The surface covered by this antibody lay on a putative NTP pyrophosphohydrolase of the MutT/nudix family, from the Rhizobium/Agrobacterium group. One side consisted of strands and loops bearing threonines, a glycine and a tryptophan. The other was largely helical and rich in charged residues, especially arginine.

Target sequence: MTLLARLASDVQLMFRRPPRQQYGAICYRVRKKSGEVEVLLMTSRDTGRWVIPKGWPMTGKCAHEVAAQEALEEAGVRGVAETETLGAYTYSKVLRDGVQVVCKVQVYALEVTEMVKNFKEKGERRIEWVSLDEAAGRVREPELRGLFLAFKRKMSDRLSPKAAKQQAPAAKQIAAE

Starting antibody Fv: VH: QVQLQESGPGLVKPSETLSLTCTVSGFPVSSYFWHWVRQAPGKGLEWLGVINYGGKALYNTPFTSRLTISVDTSKNQFSLKLSSVTAADTAVYYCAREFSNSFDHWGQGTLVTVSS VL: EIVLTQSPDFQSVTPKEKVTITCRASQSIDEELHWYQQKPDQSPKLLIKHASELLSGIPSRFSGSGSGTDFTLTINSLEAEDAATYYCQQNFNLRATFGQGTKLEIK

Structure prediction before any mutation:
């Protein structure tokens, strides 16, 4: 009996459905005075846990465009989403009928250019700007924590003195004043 | 600096309600999940429940009918009420902050004795 | 419910010896196992998070290892101040649980 039950369970695990695809955004800004990178977190509507903006695929939009649209709709953020992903994380979601599914969220960095006052989900979520270390400590998913920490290393390299020299060409256009 | 401080009556009569408050300084109560843990004399740690700023709570299964956890963001506090207490509820009660899925800050604990 | 089982329940140890405490989870919790130290009449103190990450200010003689279901706390050279009860804890799914504790005493 127990051997057959264990075998049946193993067979059922082999035929599990693949994770359902979502796209999400790590919305960030670089503070002018401190040079610190801040990222946006928002509360989920069901449990109040800290999450990033994310959502389902959209007809006619590629992954980074979906991530940017969800950032606008859920958090009132506009910006430039990178086309290269930061990676992915998984989480379990309970659907309306009580069925649990695994969702895979492909994550894109989005540099914020504007906060919009009126957006679709305004007032439905708490929104906070936090450091990358704080974000990693507030989210519950281990893989999402890892994405924040990896992004911290990426931004540390990008904003280093060596990287700042490589990015200087934009400053040349003002000398004519 | 984060500090958590439990307060409330140290003596509660059987069948009455145990009521405790955790006062938080150094961090807004609205930004984290907050836990209650107790420890009966000479025993191990027992998790009671968790709450977020929005008042959504999750309770350890044996306590679901007797336990209420609430939050007051204006006072930066969260609270515990345990109804219909017995001598088995005599314990040191701790409040704690969740960070990185672990409990990195704890209150000093307060002993609550259930006795006639 | 995720049950955590510690071993041993109690250990009497000579100073400077190596101490090993184990914690077994009833199901996989990846690396999401945390260790606490509790001295008499004190609150628990977080020592190690995520199985192996030592908190700031904790002496380097403490270390942690493991993943999935089997985890170990090691004190490489026991000091007298390490006499305490040690708890493992998980909070993998918001429903936290603690191991039953391991009490260490000095011979």
């Amino acid at each position: 009996m127990t051997l057959l039950a264990r075998l049946a369970s193993d067979v059922q695990l082999m035929f599990r459905r693949p994770p359902r695809q979502q796209y999400g955004a790590i919305c960030y800004r670089v503070r002018k005075k401190s040079g610190e990178v801040e990222v946006l977190l928002m509360t989920s509507r069901d449990t109040g846990r800290w999450v990033i903006p994310k959502g389902w695929p959209m007809t006619g939009k590629c992954a980074h465009e979906v991530a940017a649209q969800e950032a606008l709709e859920e958090a009132g953020v506009r910006g430039v989403a990178e086309t290269e992903t930061l990676g992915a994380y998984t989480y379990s979601k309970v659907l309306r009928d009580g069925v649990q599914v695994v969702c895979k969220v492909q994550v894109y960095a989005l540099e914020v250019t504007e906060m919009v006052k009126n957006f679709k989900e305004k007032g439905e979520r708490r929104i906070e700007w936090v450091s990358l270390d704080e974000a990693a400590g507030r989210v519950r998913e281990p893989e999402l924590r890892g994405l924040f920490l990896a992004f911290k290393r990426k931004m540390s390299d990008r904003l280093s003195p060596k990287a700042a020299k490589q990015q200087a060409p934009a400053a040349k256009q003002i000398a004519a004043e | 600096q984060v500090q958590l401080q439990e307060s409330g009556p140290g003596l509660v009569k059987p069948s009455e309600t145990l009521s405790l408050t955790c006062t938080v300084s150094g961090f807004p109560v609205s930004s984290y999940f907050w836990h209650w843990v107790r420890q009966a004399p000479g025993k191990g740690l027992e998790w009671l429940g968790v709450i977020n700023y929005g008042g959504k709570a999750l309770y350890n299964t044996p306590f679901t009918s007797r336990l209420t956890i609430s939050v007051d963001t204006s006072k930066n506090q969260f609270s515990l009420k345990l109804s219909s207490v017995t001598a088995a509820d005599t314990a040191v009660y701790y409040c704690a902050r969740e960070f990185s899925n672990s409990f990195d800050h704890w209150g000093q604990g307060t002993l609550v004795t259930v006795s006639s | 419910e995720i049950v955590l089982t510690q071993s041993p329940d109690f250990q009497s140890v000579t100073p400077k010896e190596k101490v090993t405490i184990t914690c077994r989870a009833s199901q996989s919790i990846d690396e999401e196992l945390h260790w606490y130290q509790q001295k008499p009449d004190q609150s628990p103190k977080l020592l190690i998070k995520h199985a192996s990450e030592l908190l700031s200010g904790i002496p380097s003689r403490f270390s942690g290892s493991g993943s999935g279901t089997d985890f170990t706390l090691t004190i490489n050279s026991l000091e007298a101040e390490d006499a305490a009860t040690y708890y493992c804890q998980q909070n993998f799914n918001l429903r936290a649980t603690f191991g039953q504790g391991t009490k260490l005493e000095i011979k």

All structures were computed, and every outcome was a prediction drawn from a modelled interface, not a measurement. Numbering ran sequentially along each chain. Below, antibody residues carry the prefix VH or VL, and those without one belong to the target.

In the starting design, the first two VH loops lay across T43, T47 to W50, R126 and E128, and also reached E134. The third VH loop met E134, G137 and R140, while the VL loops contacted R140, P142 and R145. This design was the first lead, and each mutant was built on, and compared with, the current lead.

The first mutant paired VH S100→L in CDR-H3 with VL L94→Y in CDR-L3, and ranked far worse. The serine had shared a backbone-to-backbone hydrogen bond with G137, and the leucine had rested against R140. The mutant could not be placed reliably on the target. Added bulk may have crowded the interface, but neither replacement could be blamed individually, and both were dropped.

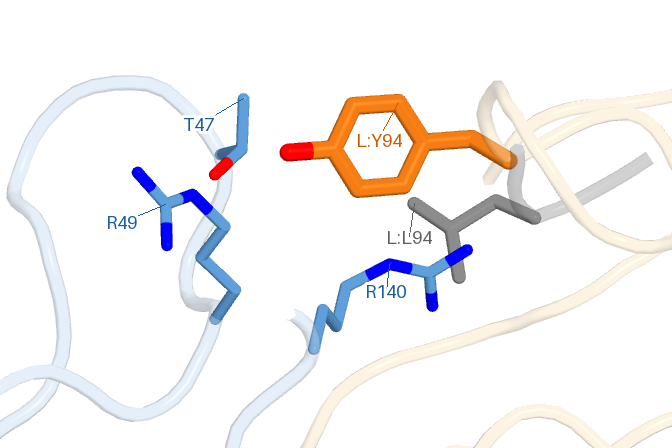
VL L94→Y is shown with T47, R49 and R140, with the old side chain gray, the new one orange and target residues blue, as in all the close-ups. Each close-up shows one of several predicted models, with close polar atoms joined by dashes; the text follows the consensus of the predictions, so the two can differ.

VH K56→L, in CDR-H2, was predicted to be severely damaging. The lysine had only grazed D46 and T47, yet with leucine no dependable binding arrangement emerged. A positive charge near the acidic D46 may have been useful, although such faint contacts did not explain so large a loss. The lysine stayed.

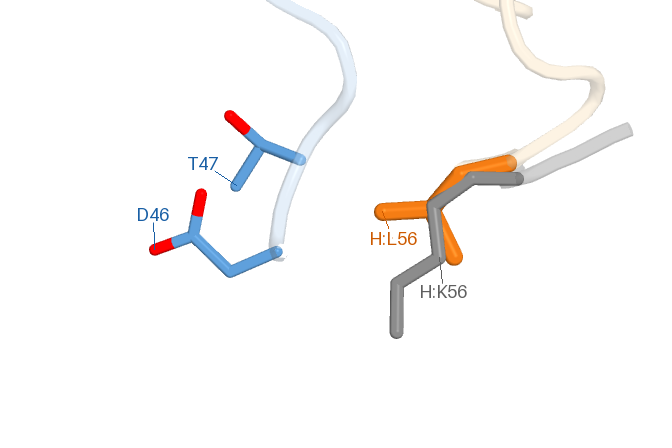
VH K56→L is shown near D46 and T47, with the mutant laid onto the earlier design's pose.

With VL N91→G, in CDR-L3, the modelled interface improved. Asparagine had hydrogen-bonded to R140 through its backbone, and glycine kept that bond. Elsewhere, VH N101 gained a hydrogen bond to R140 and VH Y32 settled against R138, while VL E32 lost its packing against P142. Removing the side chain probably gave the neighbouring loops room to fit around R140. This mutant became the current lead.

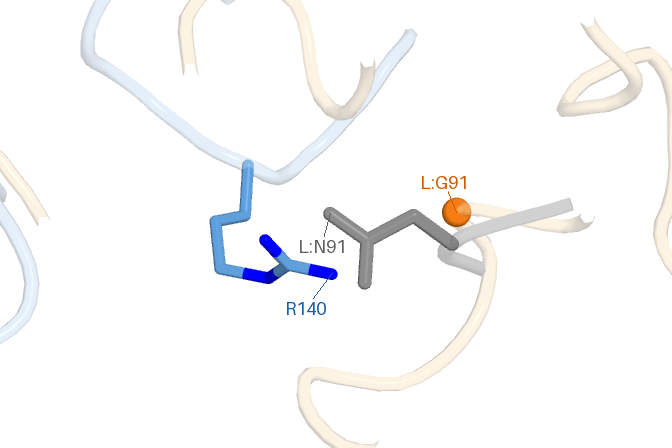
VL N91→G is shown beside R140.

VH Y53→S, in CDR-H2, was predicted to be tolerated, ranking about level with the current lead. Tyrosine had hydrogen-bonded to T43 and lain against T43, G48 and R126, whereas serine scarcely reached them. The ring therefore seemed to contribute less than its contacts suggested. The replacement was not adopted.

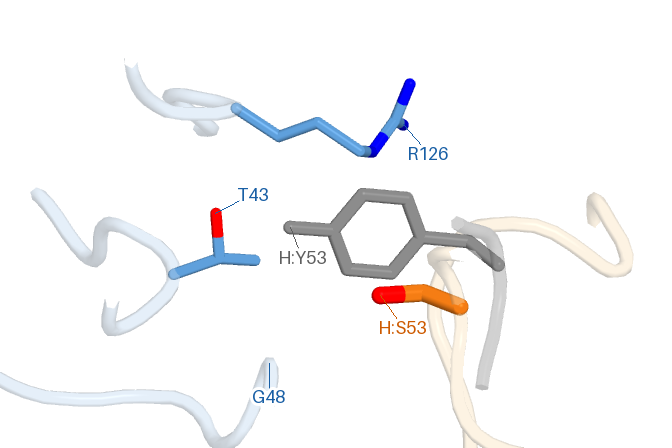
VH Y53→S is shown with T43, G48 and R126.

VH F99→R, in CDR-H3, was expected to reduce affinity sharply. Phenylalanine had lain on the target helix at E134 and G137, and the arginine mutant had no trustworthy placement. A glycine leaves a shallow patch on a helix that a flat ring can cover. A flexible, charged side chain was probably a poor substitute, even with acidic residues nearby, and phenylalanine was retained.

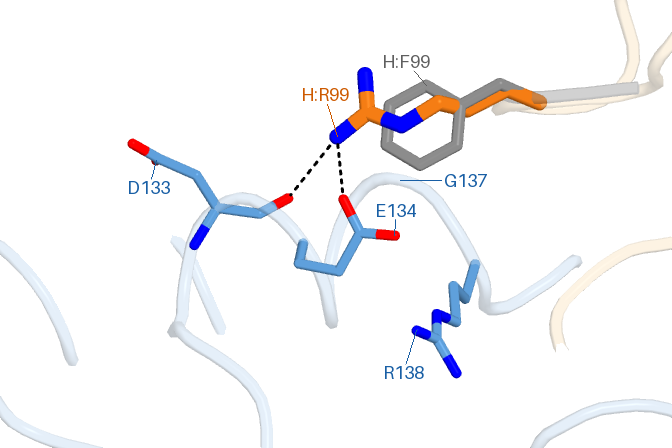
VH F99→R is shown with D133, E134, G137 and R138.

VH Y53→L left the ranking essentially unchanged. Leucine gave up the hydrogen bond to T43 and the packing against R126, and instead spanned T43, G48, R49 and W50. Together with the serine mutant, this suggested that the position needed neither an aromatic ring nor that hydrogen bond. The current lead kept its tyrosine.

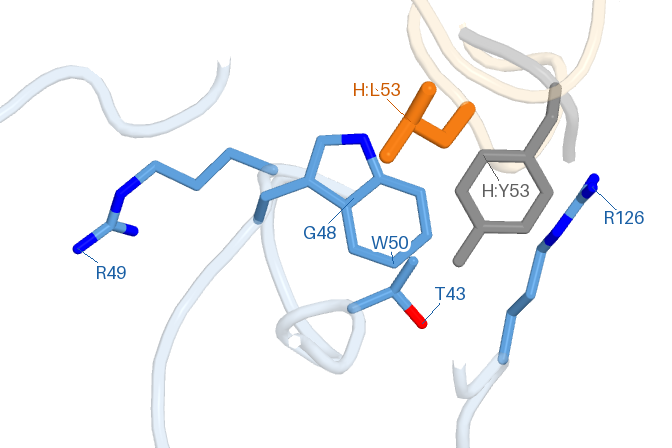
VH Y53→L is shown among T43, G48, R49, W50 and R126.

The modelled interface deteriorated greatly with VL E32→R, in CDR-L1. Glutamate had formed a salt bridge with R145, whereas arginine leaned on P142. In the rearranged interface, VL E31 also met P142 and VL E53 paired with R145, but VL K49 brought its own positive charge close to that arginine. The new contacts apparently could not offset the lost pairing and the added repulsion, so the charge reversal was discarded.

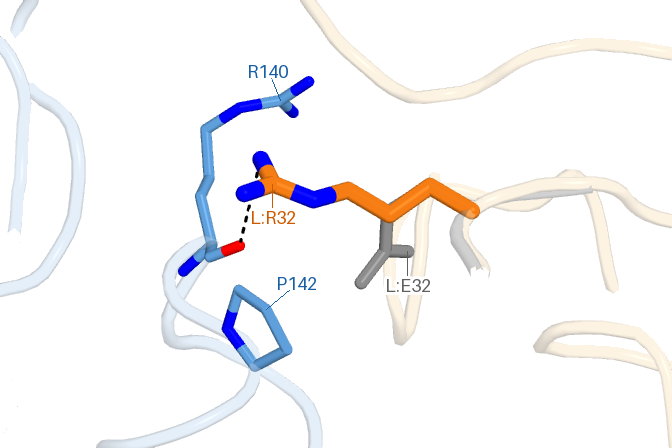
VL E32→R is shown with R140 and P142, with the old binder laid onto the new pose.

A mutant combining VH Y32→Q in CDR-H1 with VH N101→Q in CDR-H3 was expected to hurt binding badly. The tyrosine had hydrogen-bonded to E134 and rested on both E134 and R138. The asparagine had lain against R140, bonding to its backbone and side chain. No reliable complex was obtained for the mutant. Glutamine lacks tyrosine's broad face and holds its amide one carbon farther out than asparagine, so either replacement could have been responsible. Neither was kept.

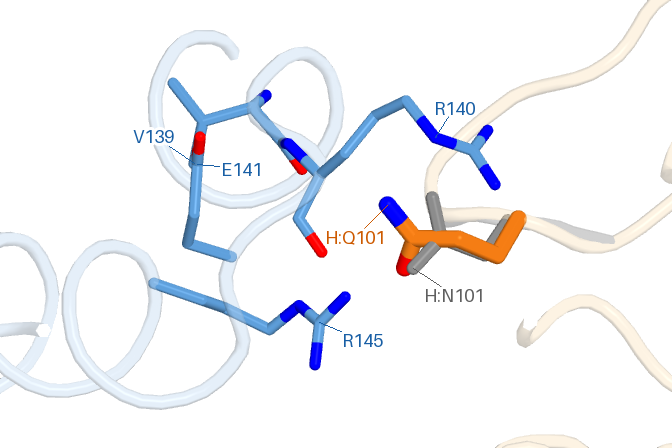
VH N101→Q is shown with V139, R140, E141 and R145, with the mutant laid onto the earlier design's pose.

VH G54→I, in CDR-H2, was expected to enhance affinity. Glycine had made no lasting contact with the target, but isoleucine reached G48, and VH N52 gained a hydrogen bond to the G48 backbone. The branched hydrophobic side chain plausibly filled empty space over a target residue with no side chain of its own. It joined VL N91→G in the current lead.

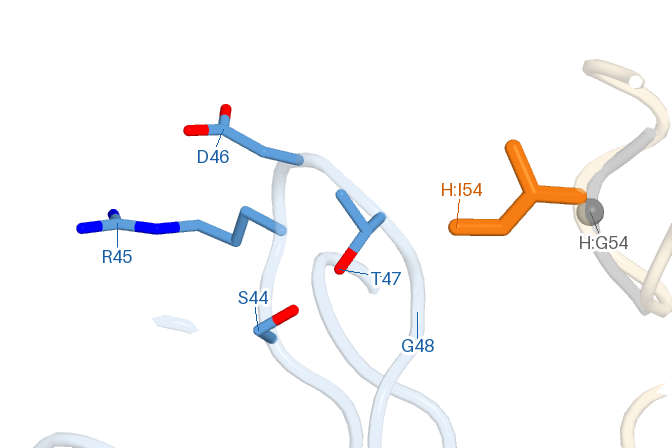
VH G54→I is shown alongside S44, R45, D46, T47 and G48.

Together, VH Y53→P and VL L94→F were predicted to be advantageous. Proline traded the tyrosine's contacts with T43 and R126 for packing against W50. Phenylalanine preserved the leucine's contact with R140 and extended to T47 and R49, in keeping with the way aromatic rings often lie along arginine side chains. VH I54 now touched T43 and the backbone of VH S30 bonded to R126, while the bond from VH N52 to G48 and one from VH N101 to R140 were lost. Broader packing may have outweighed those losses, though the two replacements could not be credited separately. Both were carried forward.

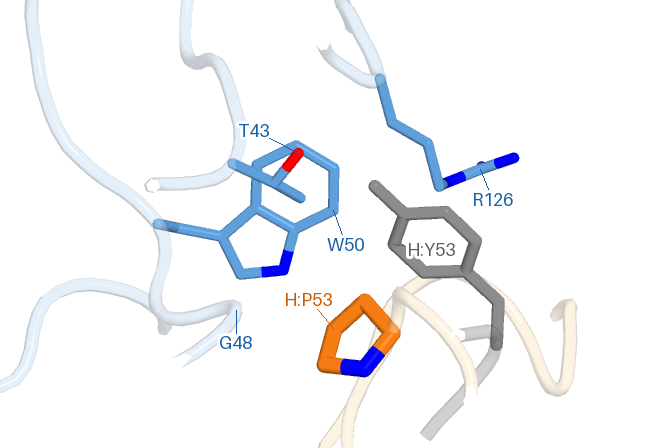
VH Y53→P is shown with T43, G48, W50 and R126.

VH S30→V in CDR-H1, combined with VH P53→M, ranked worse. Serine had hydrogen-bonded to R126 through both backbone and side chain, whereas valine merely rested against it. Methionine kept the contact with W50 and added T43, and hydrogen bonds appeared from VH K56 to the D46 backbone and from VH N101 to R140. Because VH position 53 had accepted varied side chains, the lost bonds to R126 were a plausible cause, but losing proline's rigidity could also have mattered. The current lead stood.

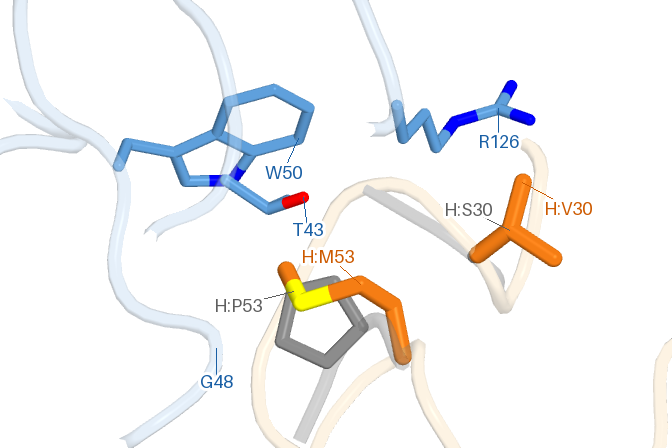
VH P53→M and VH S30→V are shown with T43, G48, W50 and R126.

VL G91→R was predicted to be highly damaging. Glycine had offered a backbone hydrogen bond to R140, and with arginine the antibody found no convincing position on the target. A long, positive side chain probably both crowded and repelled R140. This fitted the order at the position, with glycine ahead of asparagine and arginine far behind. Glycine remained.

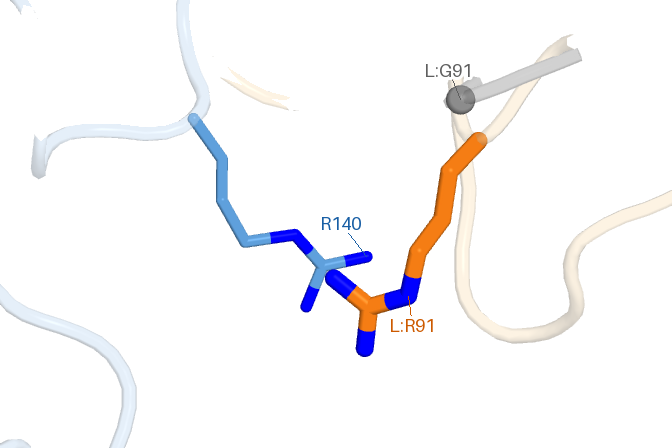
VL G91→R is shown beside R140.

VL D30→M, in CDR-L1, was expected neither to help nor to hurt. Aspartate had had no consistent partner on the target, while methionine reached P142. This extra contact apparently added little, perhaps because ordering a flexible side chain carries its own cost. It was not retained.

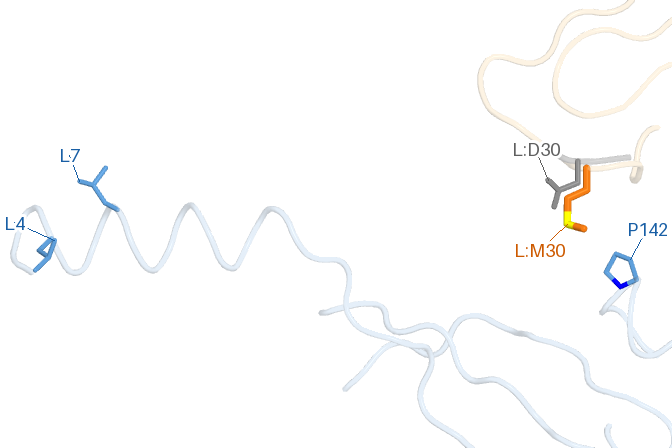
VL D30→M is shown with L4, L7 and P142.

VL N93→G, in CDR-L3, ranked about the same as the current lead. Both residues hydrogen-bonded to R140 through the backbone, which suggested that the side chain was dispensable. The asparagine was left in place.

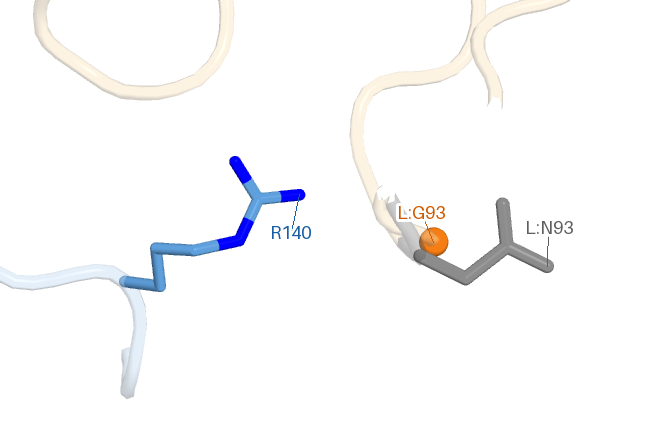
VL N93→G is shown beside R140.

The best design overall carried VH Y53→P, VH G54→I, VL N91→G and VL L94→F. It ranked far better than the start, and its interface was predicted with confidence.

Final antibody Fv: VH: QVQLQESGPGLVKPSETLSLTCTVSGFPVSSYFWHWVRQAPGKGLEWLGVINPIGKALYNTPFTSRLTISVDTSKNQFSLKLSSVTAADTAVYYCAREFSNSFDHWGQGTLVTVSS VL: EIVLTQSPDFQSVTPKEKVTITCRASQSIDEELHWYQQKPDQSPKLLIKHASELLSGIPSRFSGSGSGTDFTLTINSLEAEDAATYYCQQGFNFRATFGQGTKLEIK

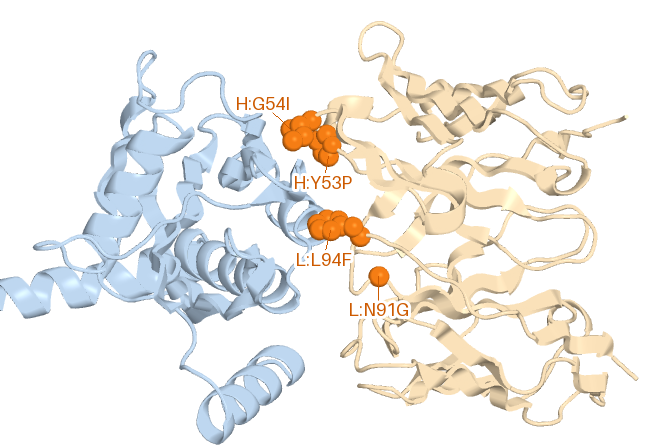
The whole final complex is shown with the target pale blue, the binder pale orange and the side chains that differ from the start as orange spheres.

Taken together, the predictions favored a binder that surrounded R140. In the best design, VH E98 supplied a salt bridge, VH N101 a short amide bonded to the target backbone, VL G91 and VL N93 backbone hydrogen bonds, and VL F94 an aromatic face. They also favored a minimal residue at VL 91, an acid at VL 32 opposite R145, and a ring at VH 99 over E134 and G137. Over the strands, they preferred a hydrophobic side chain at VH 54 and lysine over leucine at VH 56. Support for VH S30, VH Y32, VH P53, VH N101 and VL F94 came only from paired replacements, and VH E98 was never varied.

VH 53, VL 30 and VL 93 appeared to leave room for variation. What the predictions disfavored was arginine at VL 32, VL 91 or VH 99, facing an already arginine-rich surface, along with the paired replacements that altered the hydrogen-bond partners of R126, E134, G137 and R140.